User: The target is the lipopolysaccharide export system protein LptA from Methylococcaceae.

Target sequence: MSAENMTCARTRTLGTLALACLWPGLTFGLSSDAKQPIYIEADTATYDEATGQTVYVGHVRSTQGSLIVDSDKMIVYQKEGKTEKVVAWANPVRLKQTPDGGKEDIHGTGQRAEYFPETGILILYDKAVVWQGGDSTESDRIEYDSHKNFVKAGDPQSNKSRVRVKLAPKAEAGKPK

Starting minibinder: MKRRFILTLESDEPNSELFNRYFQALIQVMRELLARSPDDEPPSFRFTESEARELVAEWLRRQ

Co-folded model of the target and the binder:
């Protein structure tokens, strides 16, 4: 007589799925914004024709539809006339977006942001926080994939990455203090 | 053929989406002005937004 296979199920679930699959219900309403032009203003903008690189410094504000990103420095990388990547830095970089349908604004902060216009991927790095109403997600890395309307938090390259989620009480979700 | 130059635009006043328009127009102006001198050491240009506005306006009058 032997006790059969009942003790390990909890351990596998805890170790494997907790890091990989976090969908906190935070979604960016970004589909219409992604089709809009990107406008950038700053104290200075320096363009290098040889590399196609543009560096913006000082009070940098970029807009694409309702998406606003405020930073201290931003680099736009172009190849063959197309924008490949936009990188922003500040302490912190701040983003805001107004979703469709009258929902509360989405906010985010991090020390660095990357945006890939062709794929629609936006990534916040280093003390990344995204919140909408009273709900928030905090991680060392937060990625939004506009093709899938999908948010990933945490660093898949690290098994020590932690994600912290705050969910507001159901009576008045999205109400800030 | 890659023309080499470095162009810096300084904002006069932080107020307007026109910064980006002047910057992009000024890049195009510089490309056309420098098209014939690929062998030179890469020039570097620095303009204020007010100077860029005047230069772009003058360029457009000459088209």
């Amino acid at each position: 007589m032997s006790a059969e296979n009942m003790t390990c199920a909890r351990t596998r679930t805890l170790g494997t799925l907790a890091l990989a699959c976090l969908w906190p219900g935070l979604t960016f309403g970004l589909s219409s914004d992604a089709k809009q032009p990107i406008y950038i203003e700053a104290d200075t903008a320096t363009y290098d024709e040889a590399t196609g690189q543009t560096v913006y410094v000082g009070h940098v504000r970029s807009t694409q539809g309702s998406l606003i990103v405020d930073s201290d420095k931003m680099i736009v990388y172009q190849k063959e006339g197309k924008t490949e990547k936009v990188v922003a830095w500040a302490n912190p970089v701040r983003l805001k977006q107004t979703p469709d349908g009258g929902k509360e604004d989405i906010h985010g902060t991090g020390q660095r942001a990357e945006y890939f216009p062709e794929t629609g991927i936006l990534i916040l790095y280093d003390k990344a926080v995204v919140w909408q109403g009273g709900d928030s997600t905090e991680s060392d890395r937060i990625e939004y994939d506009s093709h899938k309307n999908f948010v990933k938090a945490g660093d898949p390259q690290s098994n020590k990455s932690r994600v912290r989620v705050k969910l507001a009480p159901k009576a008045e979700a999205g109400k800030p203090k | 053929m890659k023309r080499r130059f470095i162009l810096t635009l300084e904002s006069d006043e932080p107020n307007s989406e026109l910064f980006n328009r002047y910057f992009q127009a000024l890049i195009q102006v510089m490309r056309e002005l420098l098209a014939r001198s690929p062998d030179d050491e890469p020039p570097s240009f620095r303009f204020t937004e007010s100077e860029a506005r005047e230069l772009v306006a003058e360029w457009l009058r000459r088209q």

All structures and binding changes here are computer predictions, not laboratory measurements. What does R31W do to the binder?

Expert: R31W ranks worse than the starting design, which remains the template. It trades a positive charge in helix 1 for a bulky aromatic ring, but neither design is placed reliably on the target, so contacts cannot explain the difference.

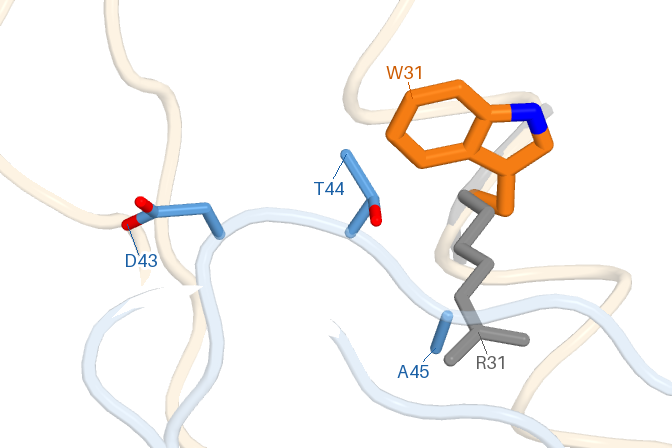
R31W near target Asp43, Thr44 and Ala45, with the old binder overlaid on the new pose, the old side chain gray, the new one orange and target residues blue. The close-ups each come from a single predicted structure, whose polar contacts are dashed; the text follows the consensus of the predictions, so the two can differ.

User: What about I6T with F23V?

Expert: This mutant is predicted to bind far better and becomes the template. The binder now has a well-defined position: Thr6 in strand 1 rests against target Asp48, and Val23 in helix 1 grazes target Ala45, Thr54 and Tyr56. Polar threonine may suit its acidic neighbour, and the smaller valine may let the helix approach, but neither edit is tested alone.

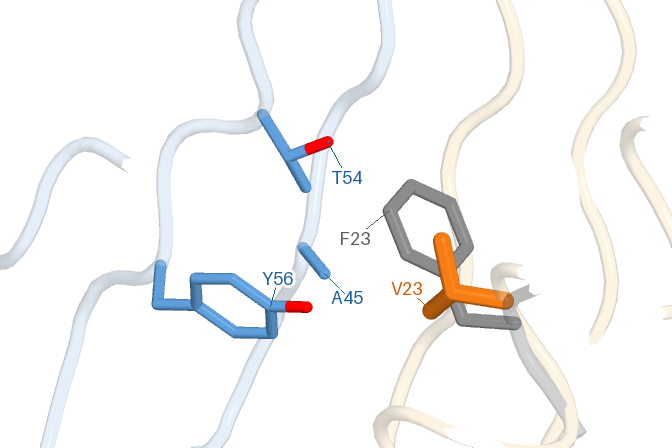
F23V beside target Ala45, Thr54 and Tyr56, with the old binder overlaid on the new pose.

User: How do L9F and R36Y fare?

Expert: They are expected to hurt. In strand 1, Phe9 keeps leucine's backbone hydrogen bond to target Ala45 and adds packing there, while helix position 36 has no lasting contact either way. Binder Leu7 gains contact with target Tyr47. However, binder Asn20 trades its bonds to the target's Ile38 and Ile40 backbone, and its Tyr39 contact, for a bond to Tyr56, perhaps a poor exchange.

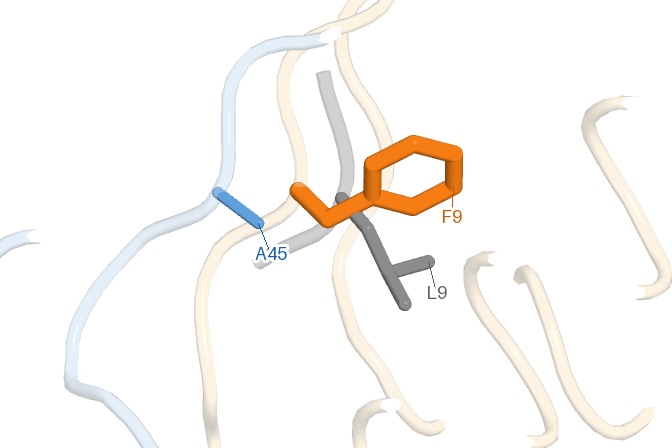
L9F beside target Ala45.

User: And N15G?

Expert: N15G ranks far worse. The binder's loop residue Asn15 only brushes target Glu41, yet with glycine the binder has no reliable placement. So light a contact hardly explains this, though added loop flexibility might contribute.

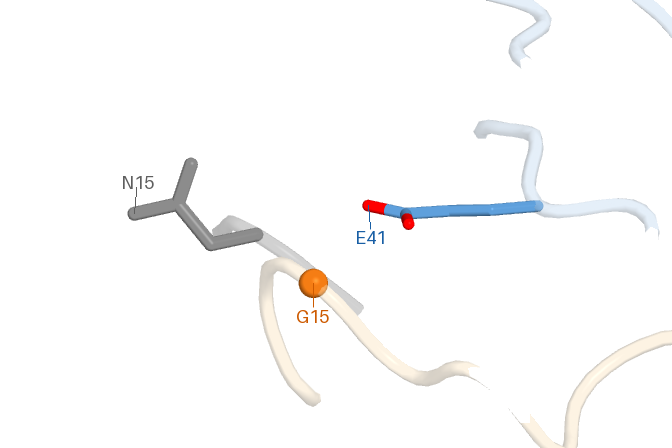
N15G beside target Glu41.

User: What happens with N20H?

Expert: It is expected to reduce affinity. Asn20, in helix 1, hydrogen-bonds to the backbone of target Ile38 and Ile40 and lies against Tyr39, Ile40 and Tyr56. Histidine retains the backbone pairing and packing with Ile40 and bonds to Tyr56, while binder Gln24 gains a bond to target Gln78. The ring apparently cannot replace the small amide's fit to the target backbone.

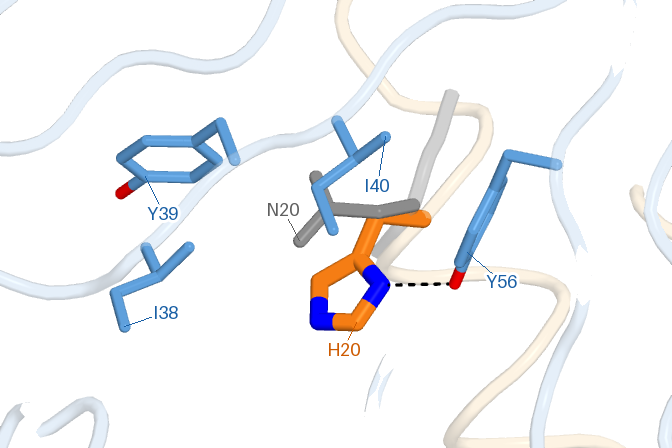
N20H among target Ile38, Tyr39, Ile40 and Tyr56.

User: What about I27M with E32I?

Expert: The pair is predicted to bind far worse. In the template's helix 1, Ile27 sits against target Tyr47 and Glu32 makes no stable contact; the mutant cannot be placed with confidence. Flexible methionine may fit the ring less well, or losing the glutamate may disturb the helix.

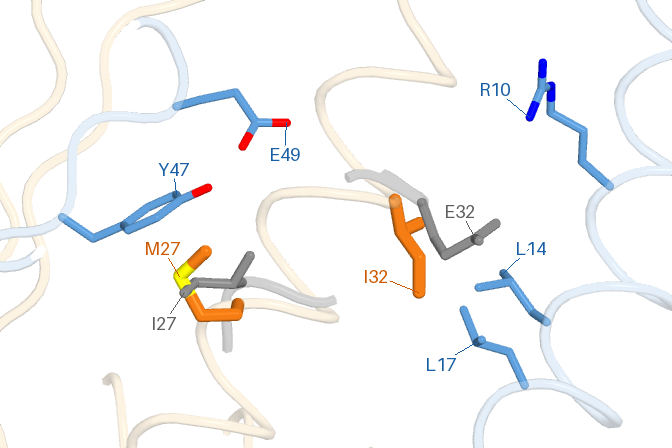
I27M and E32I overlaid on the template's pose, with target residues including Tyr47 and Glu49.

User: And S16D with E17P?

Expert: This mutant ranks worse. In the binder loop, Asp16 turns serine's faint contact with target Glu41 into a backbone hydrogen bond. Pro17 skims target Tyr39 and Glu41, as glutamate does, plus Ile40, and binder Leu18 gains contact with Tyr39. These gains do not explain the decline.

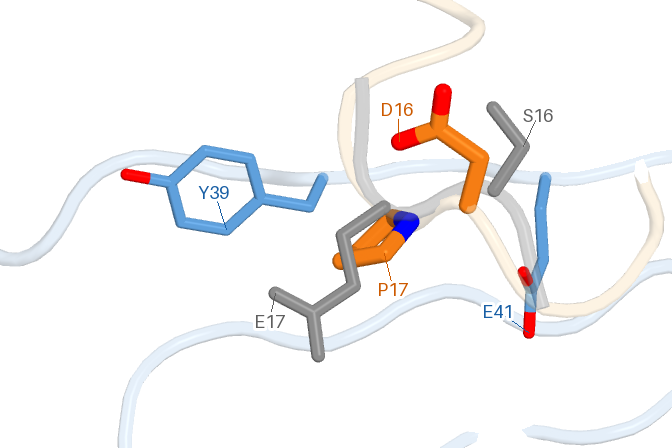
S16D and E17P near target Tyr39 and Glu41.

User: What do T6F and Q28H do?

Expert: Together they are expected to hurt. Binder Phe6 lies against target Asp48, as threonine does, and helix position 28 has no steady contact before or after. A large hydrophobic ring may suit the aspartate less well, but the two effects cannot be separated.

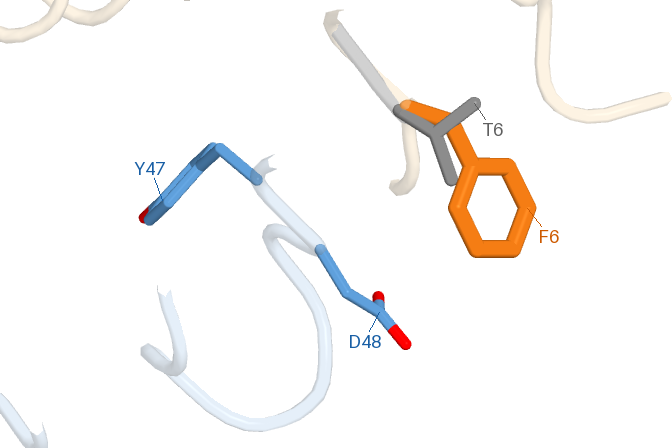
T6F beside target Tyr47 and Asp48.

User: How about S11N together with N15G?

Expert: The combination is expected to enhance affinity, and both edits enter the template. Loop residue Asn11 keeps serine's backbone pairing and packing with target Asp43, and adds hydrogen bonds to Glu41 and the Ala42 backbone. The binder's Gly15 backbone also bonds to Glu41, although binder Glu10 loses its packing against target Thr44. Since N15G alone ranks far worse, S11N makes the difference here, perhaps because its longer amide anchors the flexible loop. S11N alone is untested.

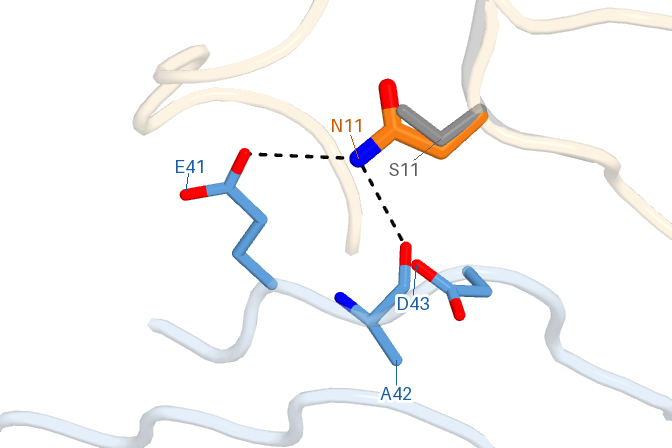
S11N beside target Glu41, Ala42 and Asp43.

User: What about T6I with R31A?

Expert: This mutant ranks far worse and has no dependable position on the target. In the template, Thr6 meets target Asp48, while Arg31 hydrogen-bonds to target Tyr47 and forms a salt bridge with target Glu49. Alanine can make neither of arginine's interactions, a plausible cause, although restoring Ile6 may also matter.

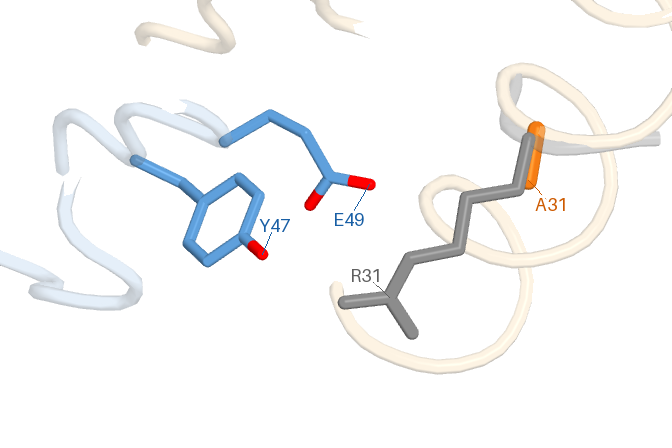
R31A overlaid on the template's pose, near target Tyr47 and Glu49.

User: And E17R with E49L?

Expert: The mutant is predicted to bind better, so both edits carry forward. Loop residue Arg17 settles against target Tyr39, which glutamate only grazes. The binder's own position 49, in helix 2, has no lasting contact either way. Arginine often favors aromatic rings, and removing negative charges may suit this acidic site, but neither edit is isolated.

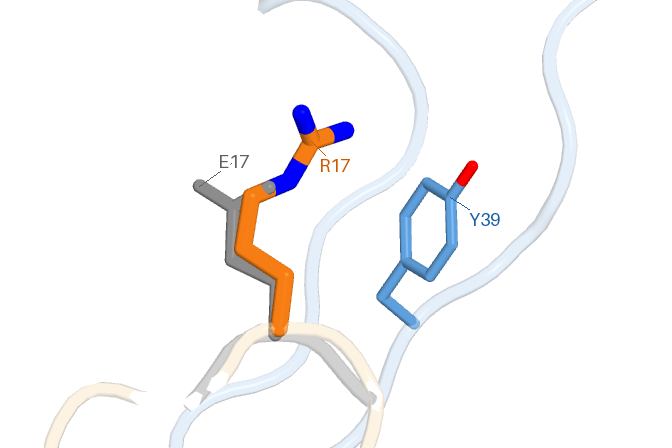
E17R beside target Tyr39, with the old binder overlaid on the new pose.

User: What happens with L7K and Q28D?

Expert: They are expected to reduce affinity sharply. Template Leu7 pairs its backbone with target Tyr47, and Gln28 lightly touches target Leu19; the mutant's placement is uncertain. Lysine could make the same backbone bond, so the trouble may be its charge in a hydrophobic strand position, or the aspartate in helix 1.

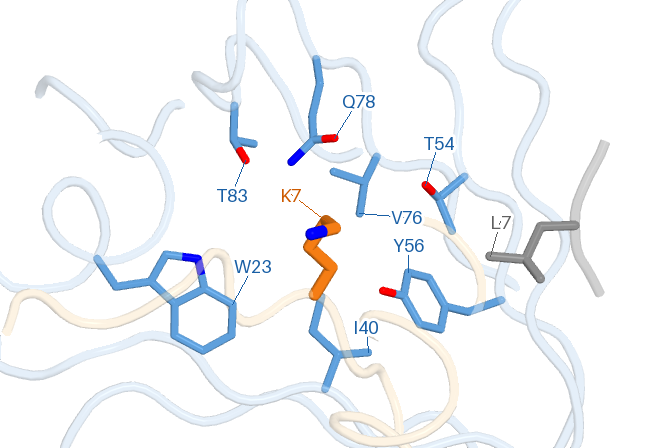
L7K overlaid on the template's pose, with target residues including Ile40, Thr54 and Tyr56.

User: And Q28P?

Expert: Q28P ranks better and joins the template. Glutamine's faint contact with target Leu19 disappears and proline makes no steady replacement, so the contacts offer no explanation. Proline usually disrupts helices and might reshape helix 1 usefully here, but that is conjecture.

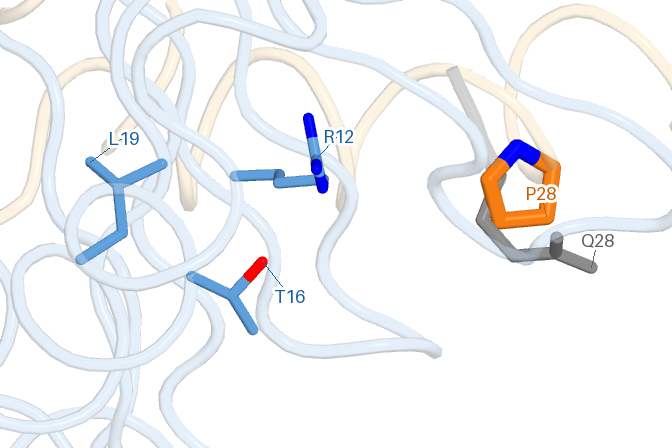
Q28P with target Arg12, Thr16 and Leu19.

User: What does L9I do?

Expert: Predicted binding is essentially unchanged, and the template keeps Leu9. Both residues make the backbone hydrogen bond to target Ala45, suggesting that a similarly sized aliphatic side chain leaves the strand pairing intact.

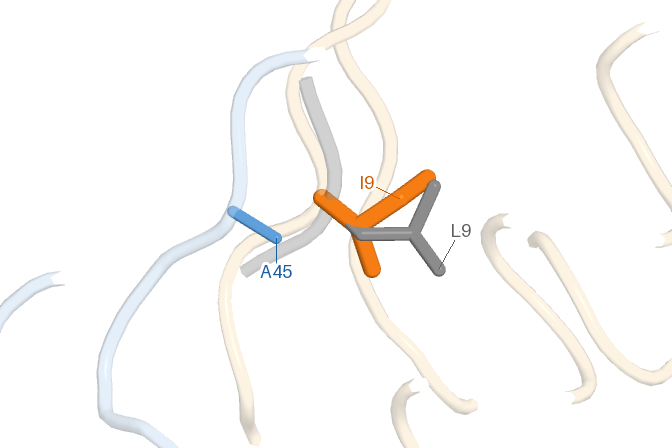
L9I beside target Ala45.

User: And L9I combined with E54R?

Expert: This ranks about level with the template, so neither edit is kept. Ile9 again pairs with target Ala45, and position 54 in helix 2 has no stable contact with either charge. Compared with L9I alone, the charge reversal appears neutral.

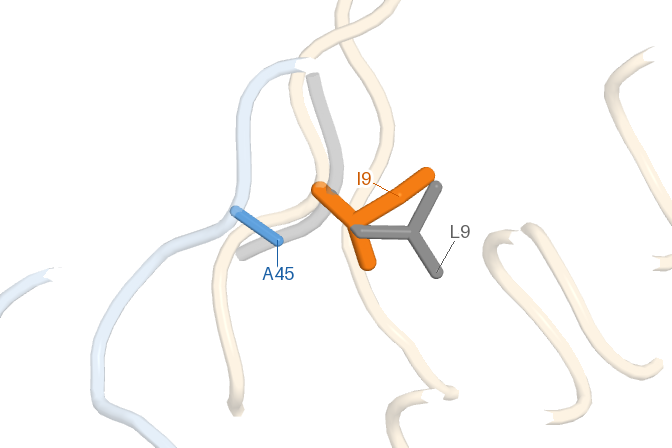
L9I in the double mutant, beside target Ala45.

User: How do E10T and R21D fare?

Expert: They are expected to make little difference, and the template stands. In strand 1, Thr10 packs against target Thr44, where glutamate only brushes Asp43 and Thr44. In helix 1, Asp21 loses arginine's contact with target Tyr39. Binder Phe19 also leaves target Tyr56, while binder Asn20 bonds to that tyrosine and gives up its Ile38 bond and Tyr39 packing. Gains and losses may offset each other.

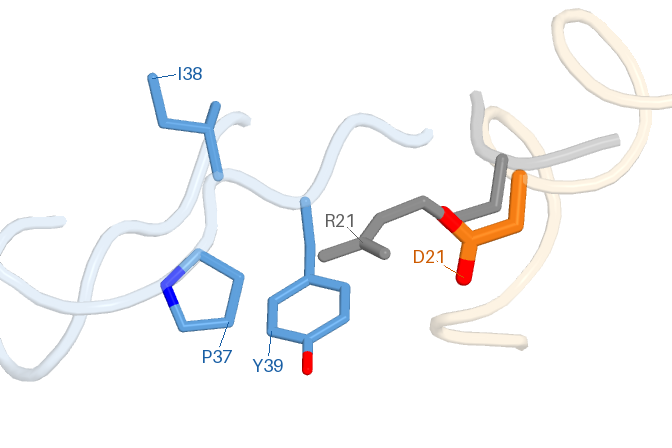
R21D near target Pro37, Ile38 and Tyr39.

User: What about T6I with N20F?

Expert: This pair is predicted to bind worse. Phe20 keeps the backbone pairing and packing with target Ile40 but loses asparagine's other contacts, including its side-chain hydrogen bonds. Binder Asn11 also loses its bond to target Glu41. Ile6 still meets target Asp48, so the missing amide is the likelier cause, consistent with N20H.

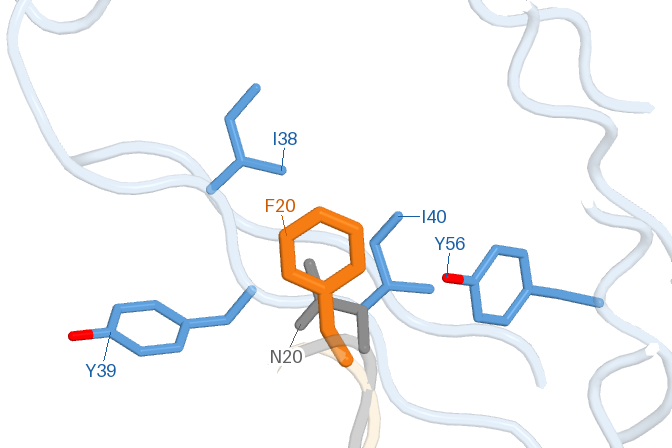
N20F among target Ile38, Tyr39, Ile40 and Tyr56.

User: And L7V with R21W?

Expert: Expected affinity stays about the same, and neither edit is adopted. Val7 preserves the backbone bond to target Tyr47 and adds packing there, while Trp21 lacks arginine's contact with target Tyr39. Either the changes balance or neither matters much.

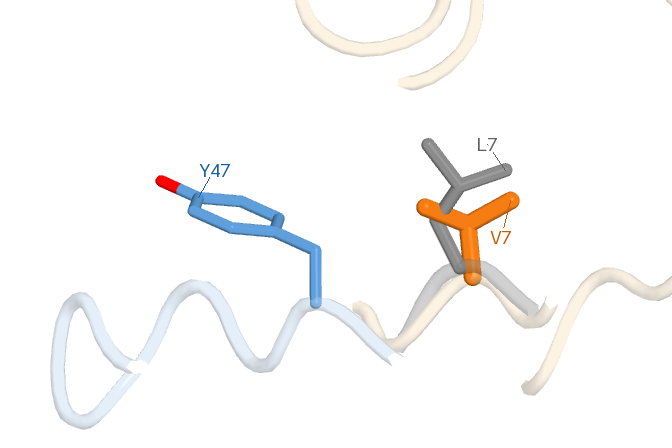
L7V beside target Tyr47.

User: What do F5E and E10L do?

Expert: They are expected to hurt greatly. Template Phe5, just before strand 1, lies against target Tyr47 and Glu49 and pairs with the latter's backbone, while Glu10 skims target Asp43 and Thr44. The mutant has no reliable placement. Replacing an aromatic ring with a negative charge beside target Glu49 is a plausible cause, though Leu10 may contribute.

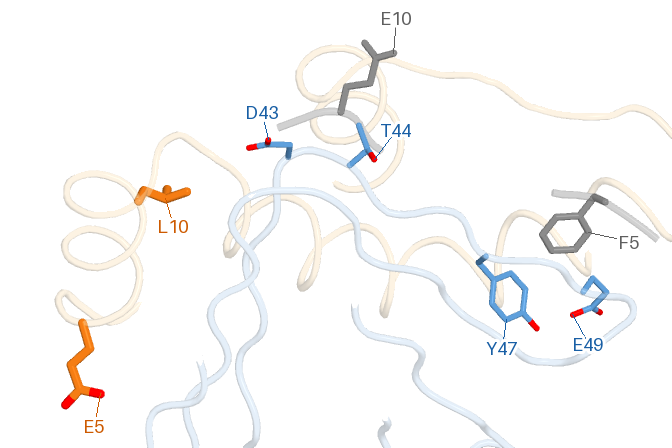
F5E and E10L overlaid on the template's pose, near target Asp43, Thr44, Tyr47 and Glu49.

User: Which design ranks best overall?

Expert: The template carrying I6T, S11N, N15G, E17R, F23V, Q28P and E49L. It is predicted to bind far better than the start, with a confidently modelled interface.

Its sequence: MKRRFTLTLENDEPGSRLFNRYVQALIPVMRELLARSPDDEPPSFRFTLSEARELVAEWLRRQ

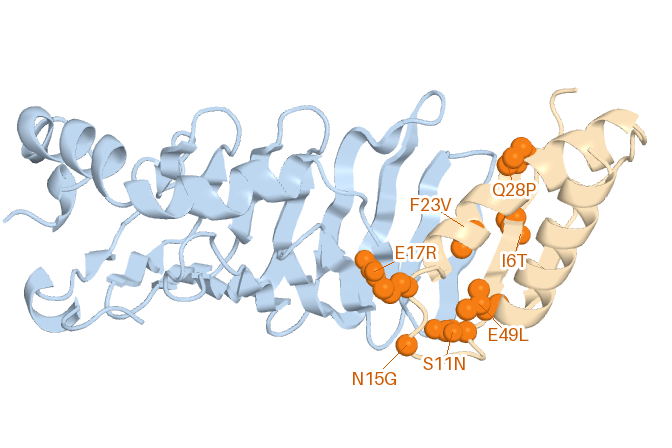
The whole final complex, with the target pale blue, the binder pale orange and side chains that differ from the start as orange spheres.

User: What does this target want from a binder?

Expert: The predictions favor backbone pairing along the target's strand, with binder Phe5, Leu7, Leu9 and Asn11 bonding to target Glu49, Tyr47, Ala45 and Asp43, respectively. The best design has an aromatic ring at position 5, modest aliphatic side chains at 7 and 9, and threonines at 6 and 8 facing target Asp48 and Thr46.

They also favor small amides that reach the target backbone: Asn20 at target Ile38 and Ile40, and Asn11 at target Ala42, where it also bonds to Glu41. Around these, hydrophobic binder residues Phe19 and Ile27 cover target Tyr56 and Tyr47, binder Arg17 lies against target Tyr39, and binder Arg31 supplies a positive charge for target Glu49. Binder positions 21 and 54 appear more tolerant.

The predictions disfavor rings at binder position 20 and Gly15 without Asn11. Less certainly, because the evidence comes from paired edits, they argue against Glu5, Lys7, phenylalanine at 6 or 9, Met27 and Ala31.